Designing an antibody Fv against a Roadblock/LAMTOR2 protein

The surface covered on this target, a Roadblock/LAMTOR2 domain-containing protein from Simonsiella muelleri, spans helices, strands and loops, with hydrophobic side chains set among polar and charged ones.

Target sequence: MSRFPKAIDILSQIQELEGAIIFNFSTKEILGKITREIDLTAVVDILSTTVKHHQNLICELELLDMIEQTLITSNSYYHITYIVPQFDNVAVHAVVSRYTMLPYTIKMLEDAVYSMR

Starting heavy and light variable domains: VH: DVQLQESGPSLVKPSQTLSLTCSVTGDSDSYDPRSWIRKFPGNRLEYMGFVYSEESSYYNPSLKSRISITRDTSKNQYYLDLNSVTTEDTATYYCANLQLVYWGQGTLVTVSA VL: DIVLTQSPATLSVTPGNSVSLSCRASQSVLNYLHWYQQKSHESPRLLIKYAFQRESGIPSRFSGSGSGTDFTLSINSVETEDFGMYFCQQTEEEPRTFGGGTKLEIK

Backbone model:
């Protein structure tokens, strides 16, 4: 059962979504997920380390800033992570097909993040 | 605004279970995790743990299996149970949200024979 | 567990002067370092989150700096209501931990 049913509903409307996970990157707890062709459960540790490494880059550059979002483009997929600012140490990660309309997908991810209460 | 209020006994005997309640007003729909913190004599603070939901919590390893933090969303309350207390558990106990923006007033619990 | 060492343990200052309080972590906490004030008979009050972000309602004379292992809380032109205990806290790694505190007192 997802902690954030509205966010899961919004994410599920992304036709090209292959998988999504809402997780705490400090405790590694899974707070919600969608598994279609890709199950992200096994990679929550890697995703958590990745979020912290990106924040460390910002810290090492002395930018006085916080990570909000990353986009990794691979041959077949977009891998998108959003930090959920209203909750401590929470992020959403989504894997979508390269055939998605990226601006629409990003809008849907933002909507899902800001629906979390 | 959110207000938190601790309640429970002020005196507990060694080996018993310390049980406290945090009542929350002004935030009945929040998914915000709920925390317990204690302050020992001498100004040392210890983060005890938090609860997301009835099934999801985190506990400080220093408290091992002695601690339980639970919540009842229908009553907008959450609870601390600390088993097998000793005099070293004498402290002021605070409830708070995870980000420690909202704190209760604190309740002193003395563990004494 | 990440140990946070605050120094000095006690800092005496005449109102109007400026002070800096130190917090050092036993390993990097990135910028997941927060500062709290606690006056006698009150609950702690969040001042600065994520090393540099002042919480809503906190006077601009409070500022935070640092990242990694070395952090500073600065109070420019200390006012009489600023005396009390100051604690740092890290949330990078569980269990979350607090420093031992710095007592700011009138000189």
């Amino acid at each position: 059962m997802s902690r954030f049913p509205k966010a899961i509903d919004i994410l599920s409307q992304i036709q090209e979504l292959e998988g999504a996970i809402i997780f705490n990157f400090s405790t590694k707890e899974i707070l919600g997920k969608i598994t279609r062709e890709i199950d992200l459960t096994a990679v929550v540790d890697i995703l958590s380390t990745t979020v912290k490494h990106h924040q460390n880059l910002i810290c090492e550059l002395e930018l006085l800033d916080m990570i909000e979002q990353t986009l990794i483009t691979s041959n077949s997929y977009y891998h998108i992570t959003y930090i959920v600012p209203q909750f401590d140490n929470v992020a959403v990660h989504a894997v979508v097909s390269r055939y998605t309309m990226l601006p629409y997908t990003i809008k849907m991810l933002e909507d899902a993040v800001y629906s979390m209460r | 605004d959110v207000q938190l209020q601790e309640s429970g006994p002020s005196l507990v005997k060694p080996s018993q279970t310390l049980s406290l309640t945090c009542s929350v007003t002004g935030d009945s729909d929040s998914y915000d995790p709920r925390s317990w913190i204690r302050k020992f004599p001498g100004n040392r603070l210890e983060y005890m743990g938090f609860v997301y939901s009835e099934e999801s919590s985190y506990y400080n390893p220093s408290l091992k299996s002695r601690i339980s933090i639970t919540r009842d969303t229908s009553k907008n309350q959450y609870y601390l149970d600390l088993n097998s207390v000793t005099t070293e558990d004498t402290a002021t106990y605070y409830c708070a949200n995870l980000q420690l923006v909202y704190w209760g007033q604190g309740t002193l619990v003395t563990v004494s024979a | 567990d990440i140990v946070l060492t605050q120094s000095p343990a006690t800092l005496s200052v005449t109102p109007g002067n400026s002070v800096s309080l130190s917090c050092r972590a036993s390993q990097s906490v990135l910028n997941y370092l927060h500062w709290y004030q606690q006056k006698s008979h009150e609950s702690p009050r969040l001042l600065i989150k994520y090393a540099f972000q002042r919480e809503s309602g906190i006077p601009s004379r409070f500022s935070g700096s640092g990242s990694g292992t070395d952090f500073t809380l600065s109070i420019n032109s200390v006012e009489t209501e600023d005396f009390g205990m100051y604690f740092c806290q890290q949330t990078e790694e569980e269990p979350r931990t607090f420093g031992g505190g710095t007592k700011l007192e009138i000189k």

All structures here, and all verdicts on binding, come from computation rather than measurement. Numbering is sequential along each chain, not by an antibody scheme. Binder residues are marked heavy or light, and unmarked residues belong to the target. Each variant is built from and compared with the working design, the best one so far.

1. What happens with heavy L98G and light N31Y/E92L? The starting design has no reliable placement on the target, so the old contacts are unknown. The modelled interface improves greatly, and this variant becomes the working design. Light Y31, in CDR-L1, lies against I58, C59, L64 and M66 and hydrogen-bonds to the L64 backbone. Light L92 meets K52 and bonds through its backbone to S26, while heavy G98 only grazes D88. Tyrosine plausibly suits its largely hydrophobic patch, although the three substitutions share the credit.

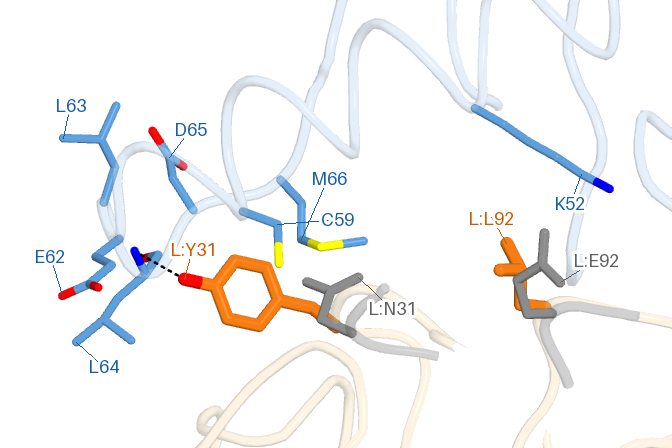
Light N31Y/E92L near target K52, C59, L64 and M66, with old side chains gray, new ones orange and target residues blue. Dashes in these pictures mark polar contacts in a single prediction; the description keeps to bonds found in a majority of the models.

2. How does light L30H/Y32F/T91V fare? Light L30 touches Q55 and N56, light Y32 rests on F25, Q55 and M66, and the light T91 backbone bonds to N89. The variant underperforms in silico and is set aside. Light H30 contacts K52, N56 and C59, while the other two positions keep their partners. Losing leucine's contact with Q55, or the hydroxyls of tyrosine and threonine, may matter, but no clear cause emerges.

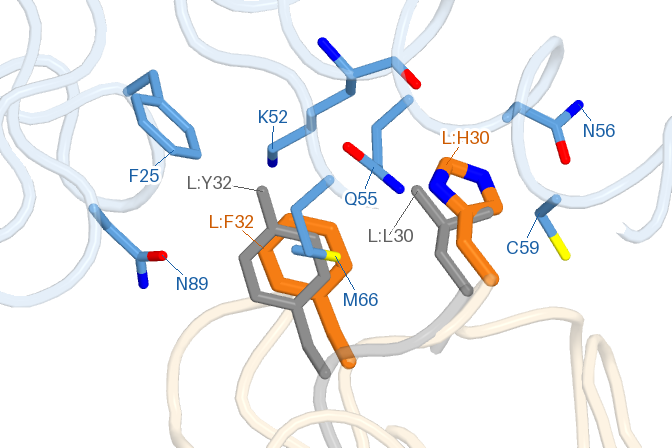
Light L30H/Y32F beside target F25, K52, Q55, N56 and M66.

3. What follows from heavy G98I with light Y31N/L92D? Heavy G98 sits near D88, light Y31 covers the patch around C59, and light L92 meets K52 and S26. The combination is predicted to weaken binding and is not kept. Heavy I98 reaches F87 and D88, and light N31 bonds to the D65 backbone but leaves I58 and L64 uncovered. Light D92 gains a salt bridge to K52 as light E93 loses its own, and heavy Q99 lets go of P85 and Q86. The new contacts apparently fail to repay these losses.

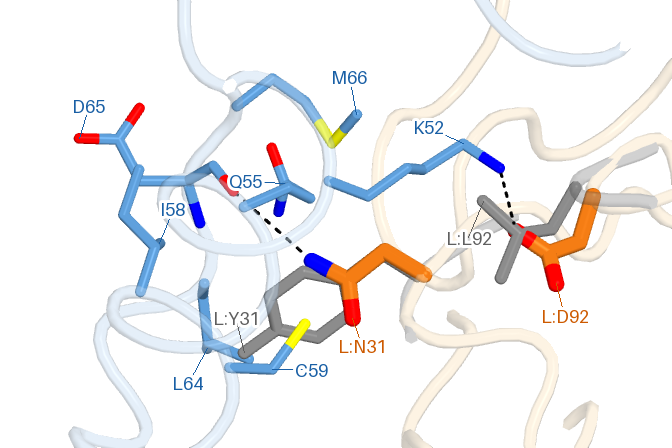
Light Y31N/L92D with target K52, I58, C59, L64 and D65.

4. What does light Y32L/F52Y/L92E do? Light Y32 lies on F25, Q55 and M66, light F52 on L64 and D65, and light L92 contacts K52 and S26. The modelled interface deteriorates, so the working design stands. Light L32 only brushes Q55 and M66, light Y52 retains just L64, and light E92 takes over the K52 salt bridge from light E93. A likely reading is that packing is lost while a charge pair merely moves.

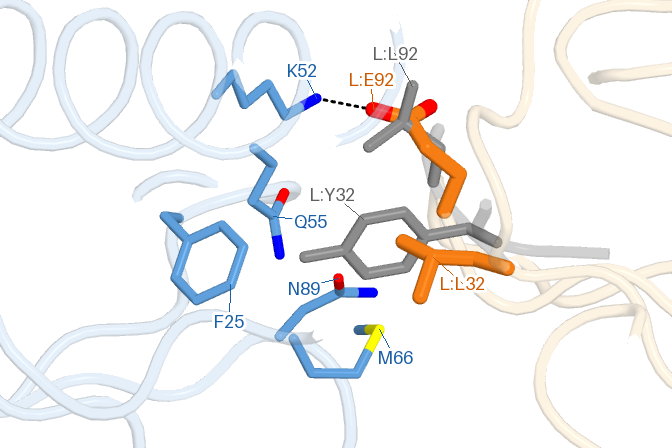
Light Y32L/L92E near target F25, K52, Q55 and M66.

5. What comes of light Y31L/T91S/L92M? Light Y31 covers the C59 patch, while the backbones of light T91 and light L92 bond to N89 and S26, respectively. This set is predicted to be severely damaging and is dropped. The binder can no longer be placed reliably, leaving no new contacts to inspect. Leucine lacks tyrosine's ring and hydroxyl, which may contribute.

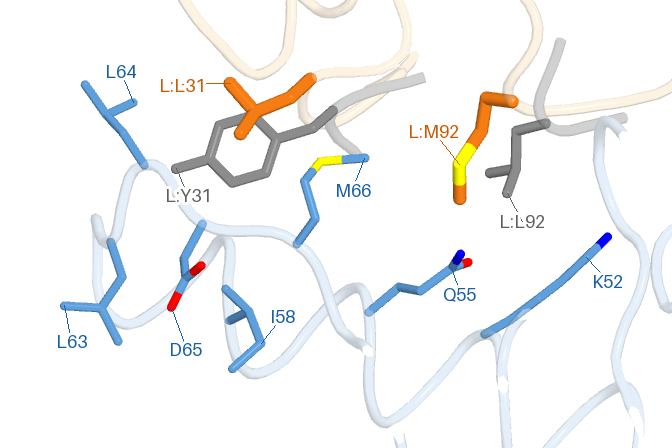
Light Y31L/L92M with target K52, I58, L64 and M66.

6. How does the design respond to heavy S56Y and light E93D/E94D? Heavy S56, in CDR-H2, hydrogen-bonds to E29, light E93 pairs with K52, and light E94 contacts S26 and T27. These substitutions are expected to enhance affinity and are carried forward. Heavy Y56 settles against R3, F4, L31 and F87. Nearby, heavy F50 gains F87 and heavy Y52 bonds to the M116 backbone, though some CDR-H1 contacts disappear. Light D93 keeps the salt bridge, and light D94 adds hydrogen bonds to N24 and N89. Both the aromatic cluster and the shorter acid's fit could be responsible.

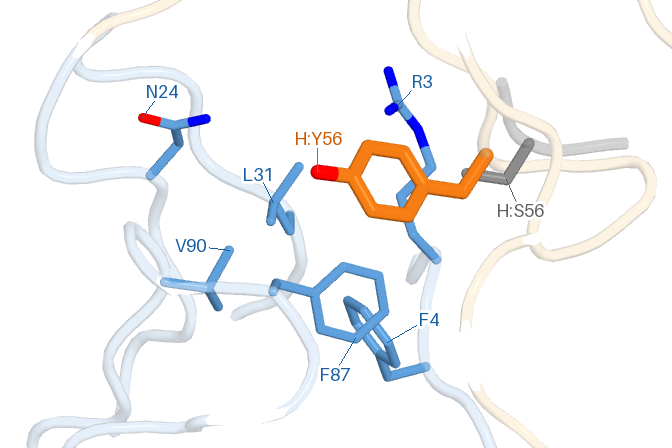
Heavy S56Y among target R3, F4, L31 and F87, with the old binder laid onto the new pose.

7. What is the effect of heavy Y52F with light Y50R/R96I? Heavy Y52 touches F4, F87 and M116, bonding to the last one's backbone. Light Y50 contacts M66 and bonds to D88, and light R96 bonds to the F87 backbone. The modelled interface deteriorates sharply, and the variant is discarded. The binder shifts, leaving heavy F52 on R3 and light I96 without a stable partner. Light R50 forms a salt bridge with D88 and bonds to the F87 backbone, but heavy P33 and heavy F50 lose F87. The added charge pair seems a poor exchange for the packing around that ring.

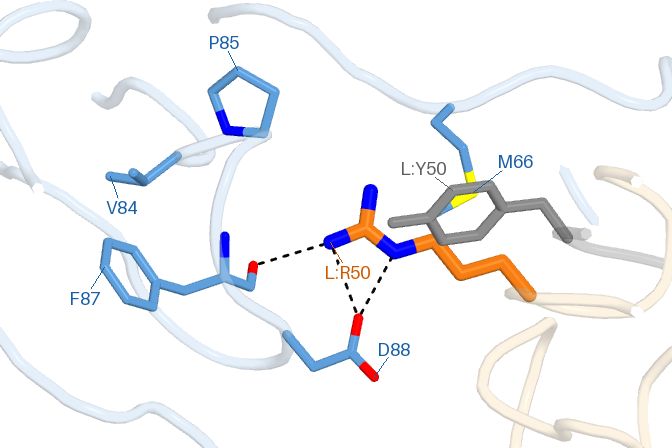
Light Y50R beside target M66, F87 and D88.

8. What does heavy F50G do alone? This CDR-H2 phenylalanine rests against F87. Its removal is expected to reduce affinity greatly, so it stays. Glycine makes no lasting contact, heavy Y52 and heavy Y56 both lose F4, and the bond to the M116 backbone goes, although CDR-L3 picks up some contacts. The ring probably supports the neighboring tyrosines as well as touching the target itself.

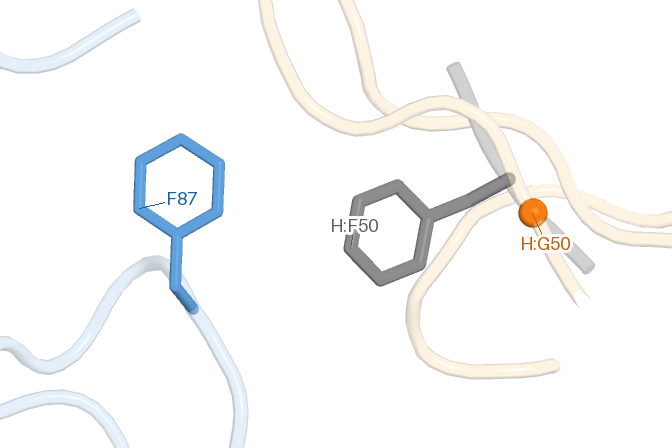
Heavy F50G next to target F87.

9. And light Q53V alone? This CDR-L2 glutamine has only glancing contact with M66. The substitution is predicted to be advantageous and joins the working design. Valine also scarcely reaches M66, but CDR-L1 rearranges its contacts: light L30 trades C59 for K52, and light Y31 leaves L64 to pack against and hydrogen-bond with Q55. The benefit may be indirect, since valine's own contacts do not explain it.

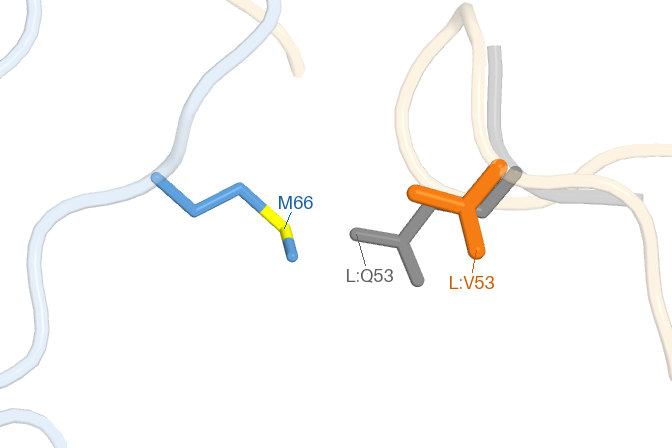
Light Q53V next to target M66.

10. Where does light L30N/F52H/T91K lead? Light L30 lies along K52, Q55 and N56, light F52 covers L64 and D65, and light T91 now hydrogen-bonds to D88. The variant underperforms badly in silico and is rejected. No dependable pose emerges. Two hydrophobic side chains become more polar, and lysine may be too long for threonine's place despite the nearby acid, but these effects cannot be separated.

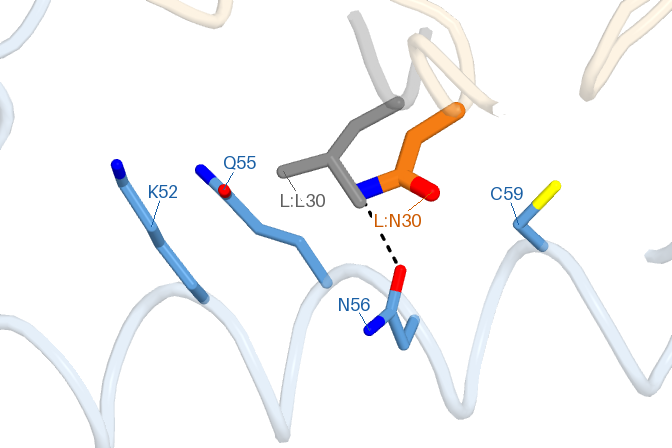
Light L30N with target K52, Q55, N56 and C59.

11. What about heavy Y52D/Y56S with light Y31L? The heavy-chain tyrosines share F4 and F87, while light Y31 touches C59 and M66 and bonds to Q55 and the I67 backbone. Binding is predicted to weaken drastically, and all three tyrosines are retained. The variant has no trustworthy placement, perhaps because it removes aromatic packing from two patches at once.

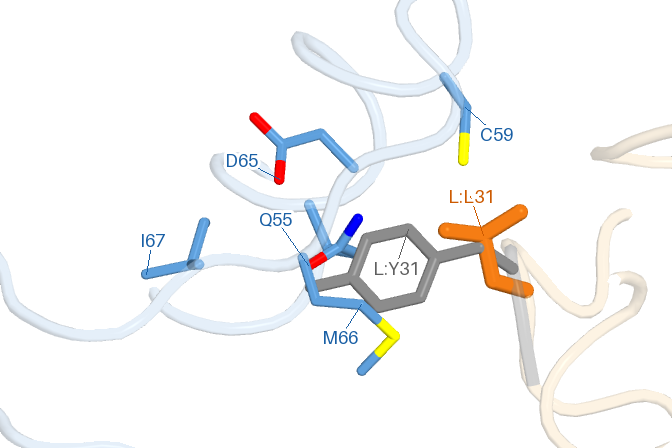
Light Y31L near target Q55, C59, M66 and I67.

12. How does heavy Y56S with light Y31N/T91S compare? Heavy Y56 contacts R3, F4, L31 and F87, light Y31 lies on Q55, C59 and M66, and light T91 bonds to D88. A large loss of affinity is expected, so nothing is adopted. The binder moves, with heavy S56 bonding to R3 and E29, light N31 to Q55, and the light S91 backbone to N89. Heavy F50 and heavy Y52 both lose F87. Small polar residues find hydrogen bonds here, yet these apparently cannot replace the rings' packing.

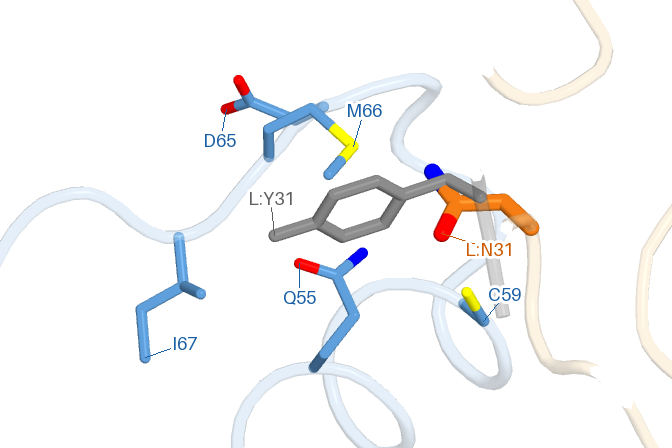
Light Y31N beside target Q55, C59, M66 and I67.

13. What results from heavy D32S and light Y31W/R96Y? Heavy D32 skims Q86 and R117, light Y31 bonds to Q55 and the I67 backbone, and light R96 bonds to the F87 backbone. The set is predicted to be highly damaging and is left behind. Without a credible pose, the reason is conjecture: tryptophan is bulkier than tyrosine and lacks its hydroxyl, and tyrosine may not reproduce arginine's hydrogen bond.

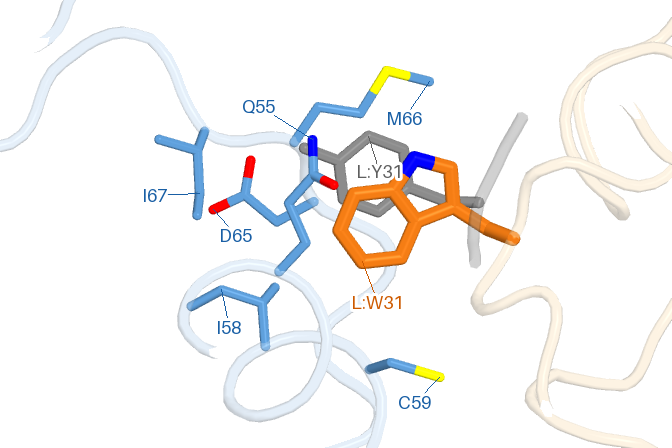
Light Y31W among target Q55, I58, C59, M66 and I67.

14. What happens under heavy D29E/Q99F with light D93Q? Heavy D29 forms a salt bridge with R117, heavy Q99 in CDR-H3 bonds to the P85 backbone, and light D93 now bonds to S26. In silico, the variant underperforms by a wide margin, leaving the working design unchanged. Its position on the target is uncertain. Phenylalanine cannot donate glutamine's side-chain hydrogen bond, which is one possible cause.

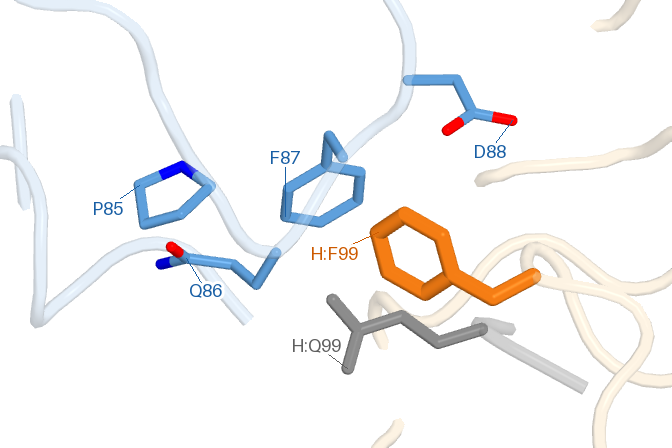
Heavy Q99F near target P85, Q86, F87 and D88.

15. How does light Y31L/F52E/L92I turn out? Light Y31 rests on Q55, C59 and M66, light F52 on L64 and D65, and the light L92 backbone bonds to N89. These substitutions are predicted to weaken binding greatly and are not carried forward. No reliable contacts can be assigned. Losing both rings is a plausible cause, and glutamate might also be repelled by D65.

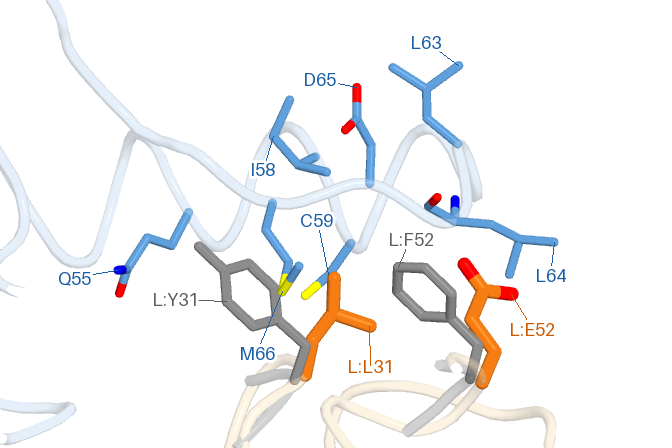
Light Y31L/F52E near target Q55, C59, L64, D65 and M66, with the variant laid onto the earlier design's pose.

The best design overall is variant 9, which carries heavy S56Y/L98G and light N31Y/Q53V/E92L/E93D/E94D. It far outperforms the starting design in silico, and its interface is modelled with confidence.

Its sequence: VH: DVQLQESGPSLVKPSQTLSLTCSVTGDSDSYDPRSWIRKFPGNRLEYMGFVYSEEYSYYNPSLKSRISITRDTSKNQYYLDLNSVTTEDTATYYCANGQLVYWGQGTLVTVSA VL: DIVLTQSPATLSVTPGNSVSLSCRASQSVLYYLHWYQQKSHESPRLLIKYAFVRESGIPSRFSGSGSGTDFTLSINSVETEDFGMYFCQQTLDDPRTFGGGTKLEIK

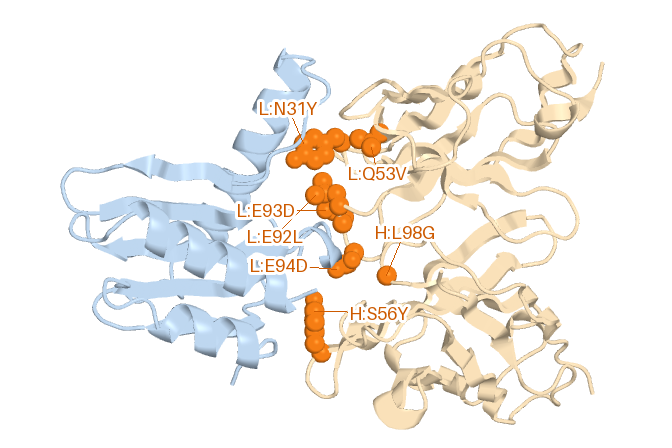
The whole final complex, with the target pale blue, the binder pale orange and side chains that differ from the start shown as orange spheres.

For this target, the predictions favor aromatic cover over two patches. Around F4 and F87, they favor phenylalanine at heavy 50 and tyrosines at heavy 52 and heavy 56, with the clearest evidence for heavy F50, which is tested alone. Around Q55, C59, L64 and M66, they favor tyrosines at light 31 and light 32, flanked by light L30 and light F52. Valine is preferred to glutamine at light 53, probably for indirect reasons.

Polar contacts complete the modelled interface. Light Y50 and light T91 offer hydroxyls to D88, while light R96 and heavy Q99 bond to the backbone at F87 and P85, respectively. Short acids pair heavy D29 with R117, light D93 with S26, and light D94 with N24 and N89. Most of these preferences rest on grouped substitutions, as do those for heavy G98 and light L92, so each is tentative.

The predictions disfavor replacing the interface rings with small or aliphatic side chains, and every variant that gives up light Y31 fares worse, even with tryptophan there. They also argue against gaining a salt bridge or hydrogen bond at the cost of established packing.